The target was the sulfur reduction protein DsrE from Paenibacillus: MKKIAIIVHASEAELGRALHSLLYAKELHEAGHEVKVFFDGAGTVWVKKFEDPASDFNPLYKAVKNLGLIAGVCEYCAHAFGVKDEVRASGLTTIGERDGHLSVAQFIADDYQIMTL

The starting design was a 74-residue minibinder: GMTELERKVERFKREAKAATTLAEKRRMRRLAQELLAEGRRLGSRSRKAYIIDLFLRSMIYALEDQIRRARAAA

Predicted starting complex, target first:
Amino acid sequence: MKKIAIIVHASEAELGRALHSLLYAKELHEAGHEVKVFFDGAGTVWVKKFEDPASDFNPLYKAVKNLGLIAGVCEYCAHAFGVKDEVRASGLTTIGERDGHLSVAQFIADDYQIMTL
Amino acid sequence: GMTELERKVERFKREAKAATTLAEKRRMRRLAQELLAEGRRLGSRSRKAYIIDLFLRSMIYALEDQIRRARAAA
Repeated sequence: MKKIAIIVHASEAELGRALHSLLYAKELHEAGHEVKVFFDGAGTVWVKKFEDPASDFNPLYKAVKNLGLIAGVCEYCAHAFGVKDEVRASGLTTIGERDGHLSVAQFIADDYQIMTL
Repeated sequence: GMTELERKVERFKREAKAATTLAEKRRMRRLAQELLAEGRRLGSRSRKAYIIDLFLRSMIYALEDQIRRARAAA
């Protein structure tokens, strides 16, 4: 069993990267690994896009979310990219810039492998 | 070719949204698998073919989860 942190930075123009973050998360989870998905930076827009029930990819997103794999969303970044309300409505855990903020160095210290998409 | 596949995928989207029973979800998973295979045999390298492939793979995973959850609830 490995520990994998998937940090989603895919811009709104990068649908394929955003989708593969979810597909990789589901595949790694099914292989018996611990997987945590984080939406960060520009990637926070995908919370809004995937939470939309009209999205063709909402069913995949919900499958990954329902497994509990989405561990956090950067709240500051969501605000900067104009999706704060959608992130709040999603019920996902938000991560602030301080106190409770996860760091890539802490992931390494905790034996996570890091993927950025 | 790709035009026919596109029409089949659009019909699939409507039918998948309407699928509620376990039997219907199983049929939709099989159809998604068939459409995925059909698209791959065409070998198109277009962006449209790429998005269709991603969509069908995503639906197979979603339907597998829905089927698993429906069986657990029964």

The site was a helical surface where the target's L19, L23, F57, P59, L60 and A63 offered nonpolar packing, alongside polar H20, K26, E30, N66 and a loop carrying D56. The binder laid its third helix across it, while K13 reached D56 from the first helix. Every structure and outcome here was computed, and none was measured. Each candidate added binder mutations to the reference, the best design up to that point.

Against the target, the F55→R + M59→W + Y61→F form was predicted to perform worse than the starting design. These third-helix residues had rested on the target's D56 and F57, P59, and L23 and K26, respectively. The candidate had no reliable pose, so the cause stayed open.

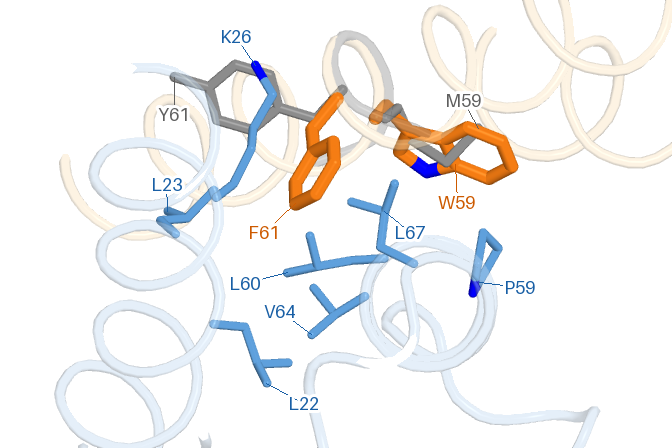
Y61→F and M59→W near the target's L23, K26 and P59, with old side chains gray, new ones orange and target residues blue. Dashes in these pictures mark polar contacts in a single prediction; the text counts only contacts that most of the models share.

There was reason to expect that Y50→F + F55→E + A62→E made binding far weaker. Y50 had only grazed the target's G16 and H20. No dependable pose emerged, but glutamates beside the target's acidic D56 and nonpolar P59 were plausible liabilities.

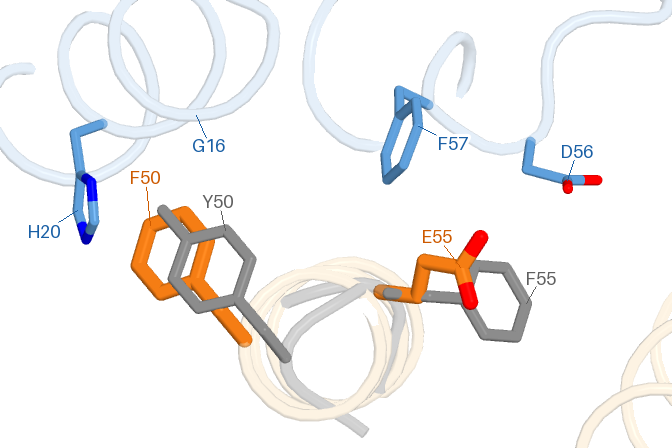
Y50→F and F55→E with the target's G16, H20, D56 and F57.

Next came D65→N, with a predicted call of reduced binding. Asparagine lay against the target's A63, as aspartate had, while the binder's Y61 shifted from L23 toward A63. Losing a negative charge near the target's K26 may have mattered, though the contacts gave no clear explanation.

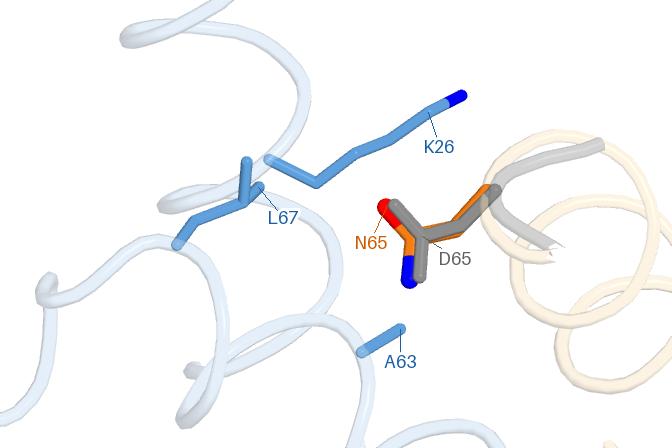
D65→N with the target's K26, A63 and L67.

The R29→Y + F55→Y variant bound the target better in the model and became the reference. Position 29, in the second helix, made no lasting contact either way, and Y55 kept the ring against the target's D56 and F57. The binder's R68 no longer sat close to the target's like-charged K26, but neither mutation could be credited alone.

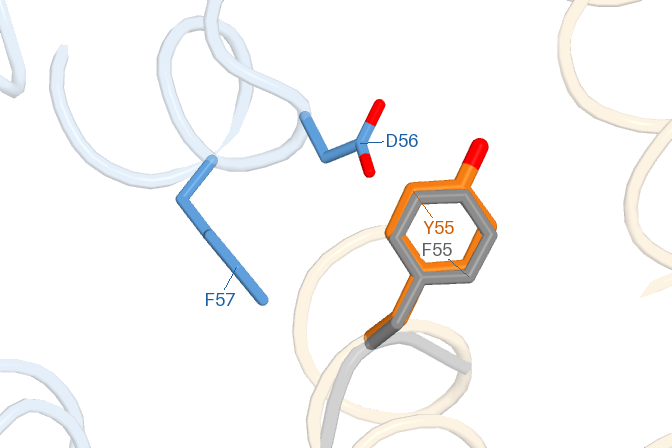
F55→Y with the target's D56 and F57.

When K25→R + M59→A + Y61→F was applied, predicted binding went down. Position 25 stayed off the interface, and F61 kept tyrosine's contacts while adding the target's L23. Alanine lost methionine's hold on the target's P59, a possible cost, and the binder's R68 moved back toward K26.

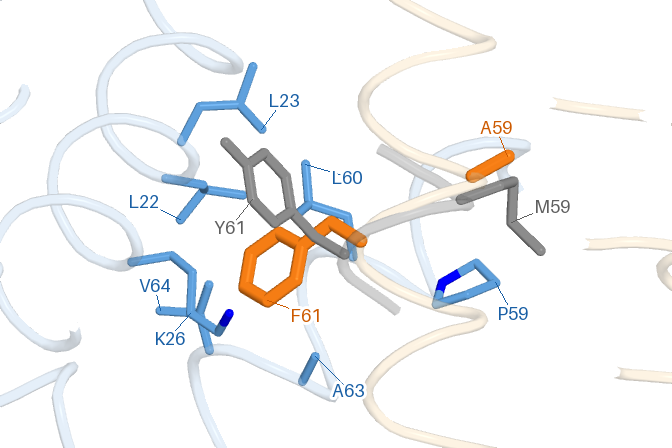
Y61→F and M59→A with the target's L23, K26, P59 and L60.

As a result of K17→R + R47→Y + D65→Y, computed affinity increased, and all three were carried forward. In the first helix, K17 had merely brushed the target's A54. Arginine, with its longer reach and several hydrogen-bond donors, bonded to the backbone of P53 and A54 and formed a salt bridge with D56. Y65 extended aspartate's contact with the target's A63 to N66 and L67, while position 47 stayed clear. Either new grip could have contributed.

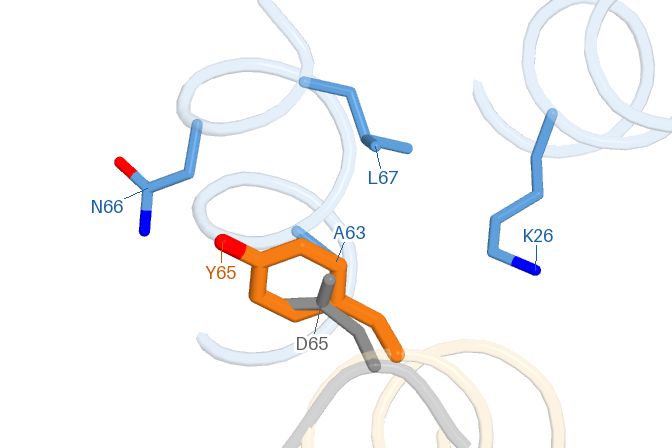
D65→Y with the target's A63, N66 and L67.

The R17→Q + Y65→F + R68→H form fared worse than this new reference in the prediction. F65 preserved the ring's packing, but Q17 let go of the target's loop and H68 lost the salt bridge to its E30. The binder's E64 also parted from the target's K26, so lost charge pairing was the likely cost.

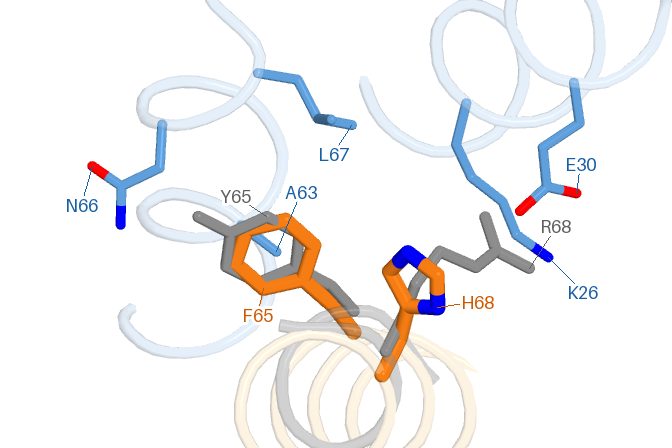
Y65→F and R68→H with the target's E30, A63, N66 and L67.

K13→G + R17→K + Y65→F was expected to make binding much weaker. F65 again kept its contacts. Glycine, which also tends to destabilize helices, gave up the salt bridge to the target's D56, and K17 only skimmed A54. The first helix had lost both its anchors, which probably explained the drop.

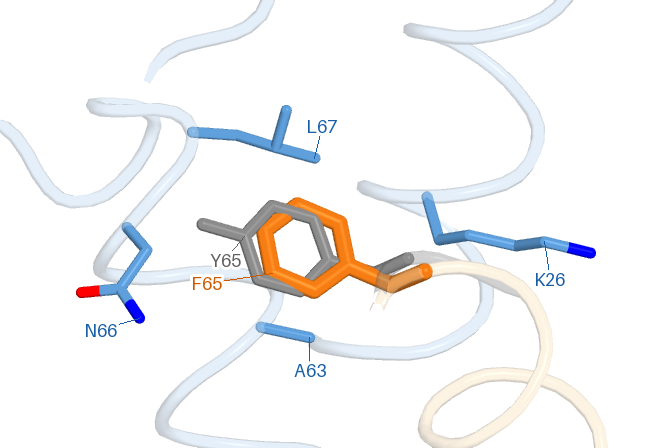
Y65→F with the target's K26, A63, N66 and L67.

For L54→Y, the predicted call was sharply reduced binding. Leucine had nestled against the target's L19, and with tyrosine no trustworthy pose remained. This lone mutation suggested that the spot was poorly suited to a large ring with a polar tip.

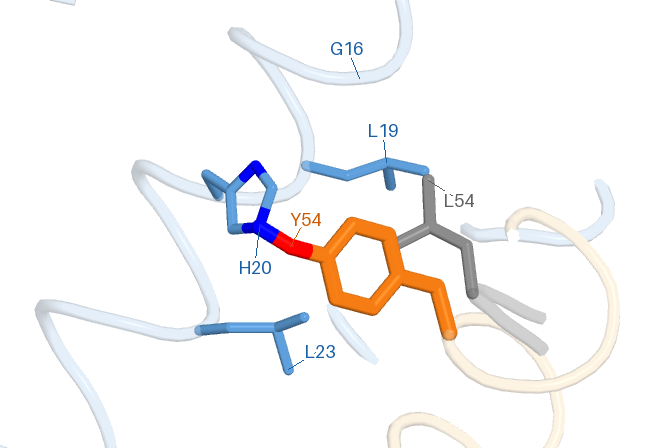
L54→Y with the target's G16, L19, H20 and L23.

The Y61→A variant was modelled as binding the target better and became the reference. Tyrosine had covered the target's L23, K26 and L60. Alanine touched only K26, but its backbone now accepted a hydrogen bond from that lysine. Removing bulk apparently let K26 reach the helix, outweighing the lost packing and the renewed closeness of the binder's R68 to K26.

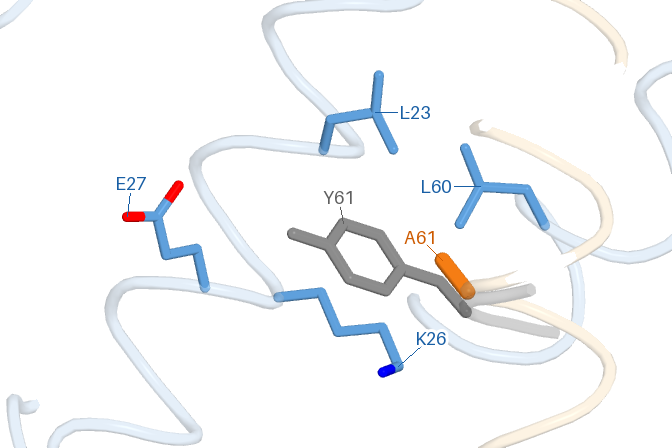
Y61→A with the target's L23, K26 and L60.

With A61→L applied, computed binding fell. Leucine recovered the packing against the target's L23 and L60 but lost the backbone hydrogen bond to K26. This supported the idea that room mattered more here than added nonpolar contact.

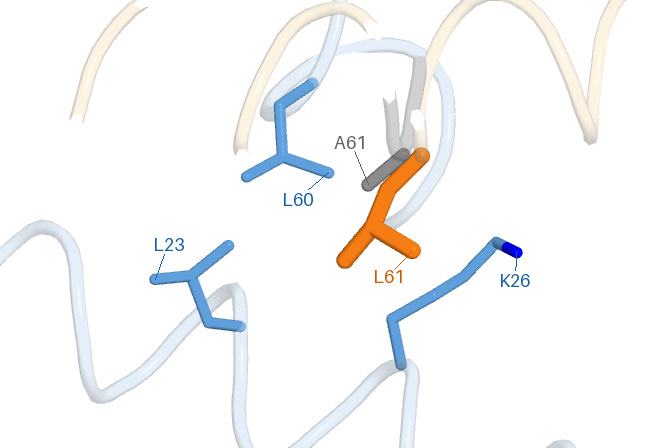
A61→L with the target's L23, K26 and L60.

As a result of Y55→R, predicted affinity decreased steeply. Arginine still lay against the target's D56 and F57 and even added a salt bridge to D56, while the binder's R17 gained a bond to the backbone of S55. However, the binder's M59 came off P59. An aromatic ring probably seated the helix better, and D56 already had positive partners.

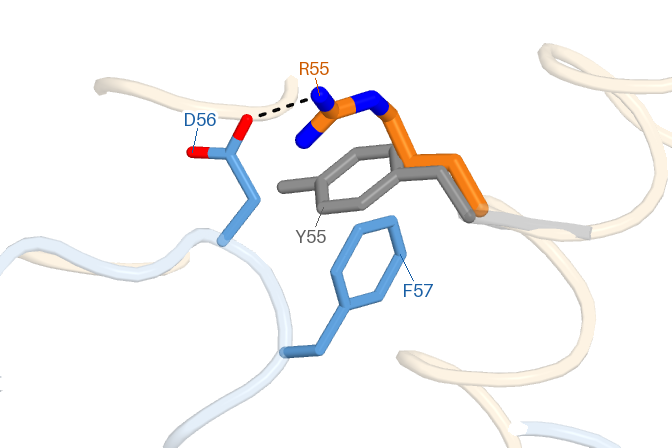
Y55→R with the target's D56 and F57.

Against the target, the K13→R + L54→F + R69→Y form was predicted to perform far worse than the reference. R13 kept the salt bridge to the target's D56, F54 spread from L19 onto G16 and H20, and Y69 traded a faint touch on N66 for packing on L67. Yet the binder's R68 lost its bridge to E30. The larger side chains may have nudged the helix out of place.

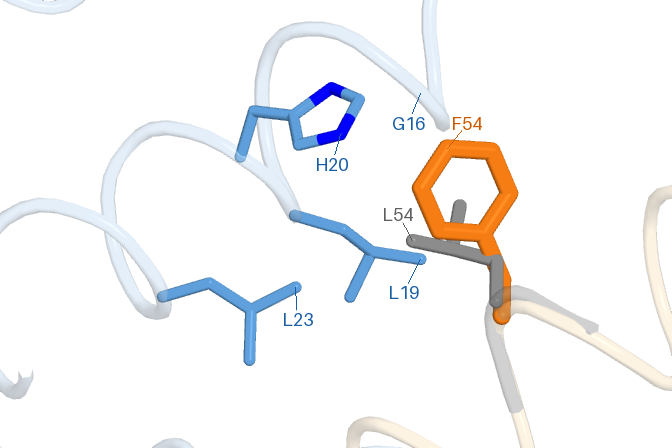
L54→F with the target's G16, L19, H20 and L23.

There was reason to expect far weaker binding from L54→K + Y55→F. F55 kept the contacts with the target's D56 and F57, and K54 lay against L19 and H20. Pressing a charge into a leucine's nonpolar seat was the likelier problem, although the missing hydroxyl could not be excluded.

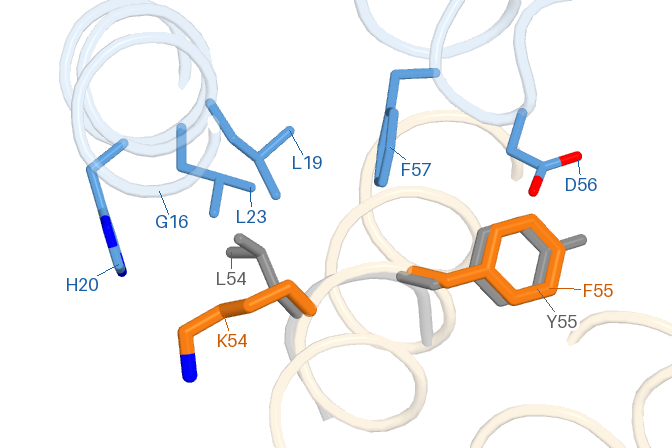
L54→K and Y55→F with the target's L19, H20, D56 and F57.

Y55→F + A62→E drew a predicted call of greatly reduced binding. Alanine had fitted against the target's P59, which offers a carboxylate no partner. Both candidates carrying E62 lacked a credible pose, which cast suspicion on it, but both also changed position 55.

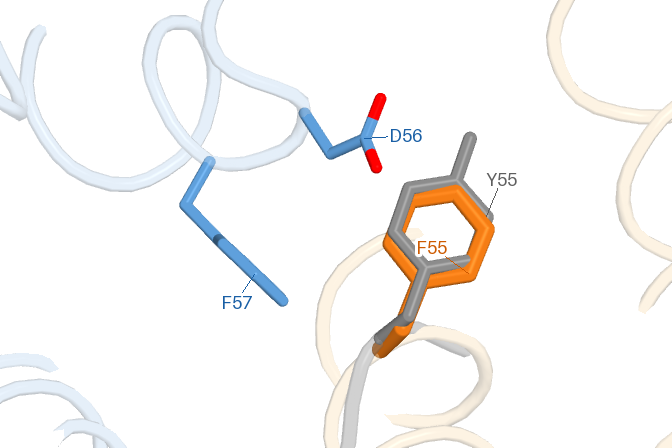
Y55→F with the target's D56 and F57.

The K13→H + L54→F + E64→R variant bound far worse in the model and had no reliable pose. It replaced the lysine paired with the target's D56, enlarged the leucine against L19, and reversed the charge facing K26. Any of these could have hurt.

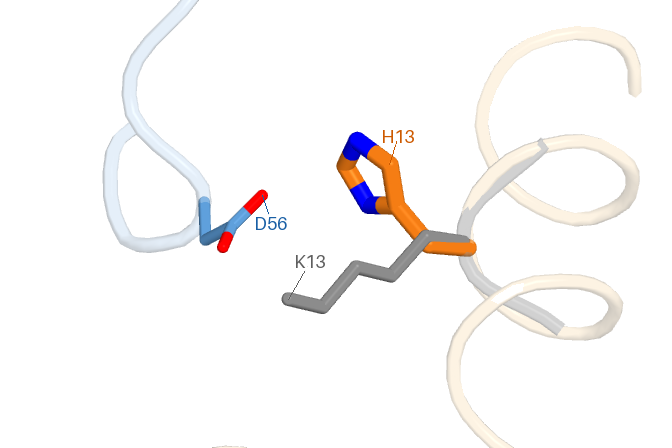
K13→H, laid onto the reference's pose, with the target's D56.

When A61→E + Y65→D was applied, predicted binding dropped a long way. E61 exchanged the backbone hydrogen bond for a salt bridge with the target's K26, but also sat near the negative E30. D65 kept only A63, giving up N66 and L67. The new bridge seemed too little to offset repulsion and lost packing.

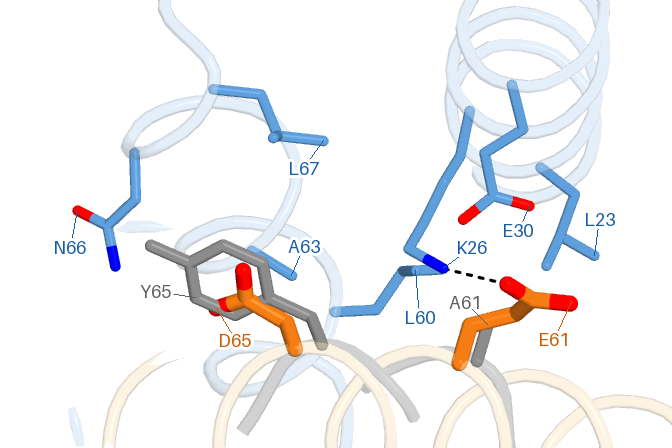
A61→E and Y65→D with the target's K26, E30, A63, N66 and L67.

With R17→S + R57→L + R68→H, computed affinity decreased. Each mutation removed an arginine's polar link: S17 fell short of the target's loop, L57 lost a hydrogen bond to H20 and hardly met L23, and H68 dropped the bridge to E30. Their separate costs were unknown.

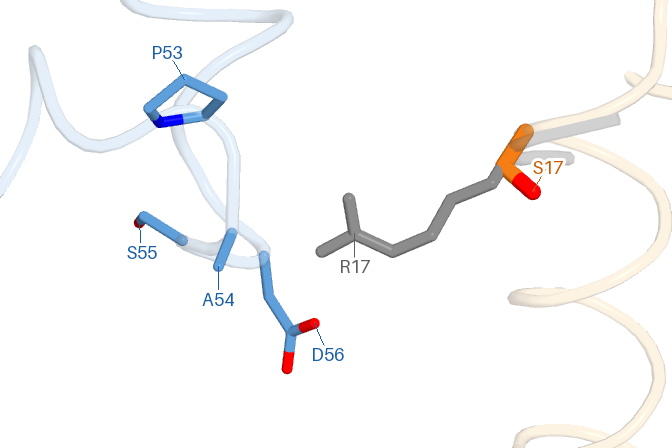
R17→S with the target's P53, A54, S55 and D56.

The R17→K + Y55→F + A61→Y form was predicted to perform far worse than the reference. F55 kept its packing, but K17 lost arginine's bonds to the target's loop, and Y61 lay on K26 and L60 without the backbone hydrogen bond. These polar losses matched earlier results at both positions.

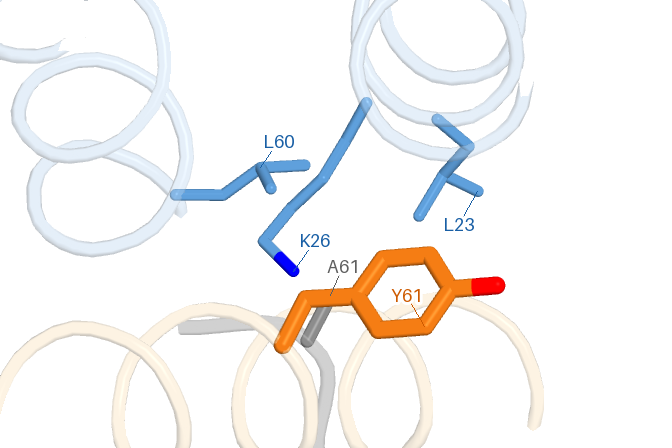
A61→Y with the target's L23, K26 and L60.

The best design overall was the Y61→A candidate, which carried K17→R + R29→Y + R47→Y + F55→Y + Y61→A + D65→Y. It had a confidently modelled interface and was predicted to bind far better than the start.

Its sequence was: GMTELERKVERFKREARAATTLAEKRRMYRLAQELLAEGRRLGSRSYKAYIIDLYLRSMIAALEYQIRRARAAA

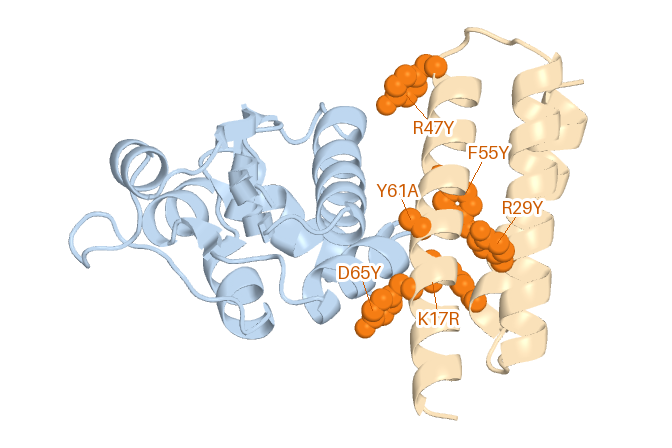
The final complex, with the target pale blue, the binder pale orange and side chains that differ from the start as orange spheres.

The predictions favored a binder that held the target's D56 loop with positive side chains, K13 and R17, with arginine also reaching the loop's backbone. Along the third helix, they favored leucine at 54 against the target's L19, an aromatic ring at 55 against F57, M59 and a small A62 against P59, and a ring at 65 across A63, N66 and L67. Alanine at 61 left room for the target's K26 to reach the backbone. The binder's S58 lay against F57 and L60 but was never varied, while R57, E64 and R68 supplied polar partners for the target's H20, K26 and E30.

The clearest things to avoid, each shown by a single mutation, were tyrosine at 54, arginine at 55, and leucine or tyrosine at 61. Combined mutations also argued against other large or charged residues at 54, glutamate at 62, and removing the salt bridges. Extra contacts often came with weaker predicted binding, so the fit of each side chain appeared to matter more than how much it touched.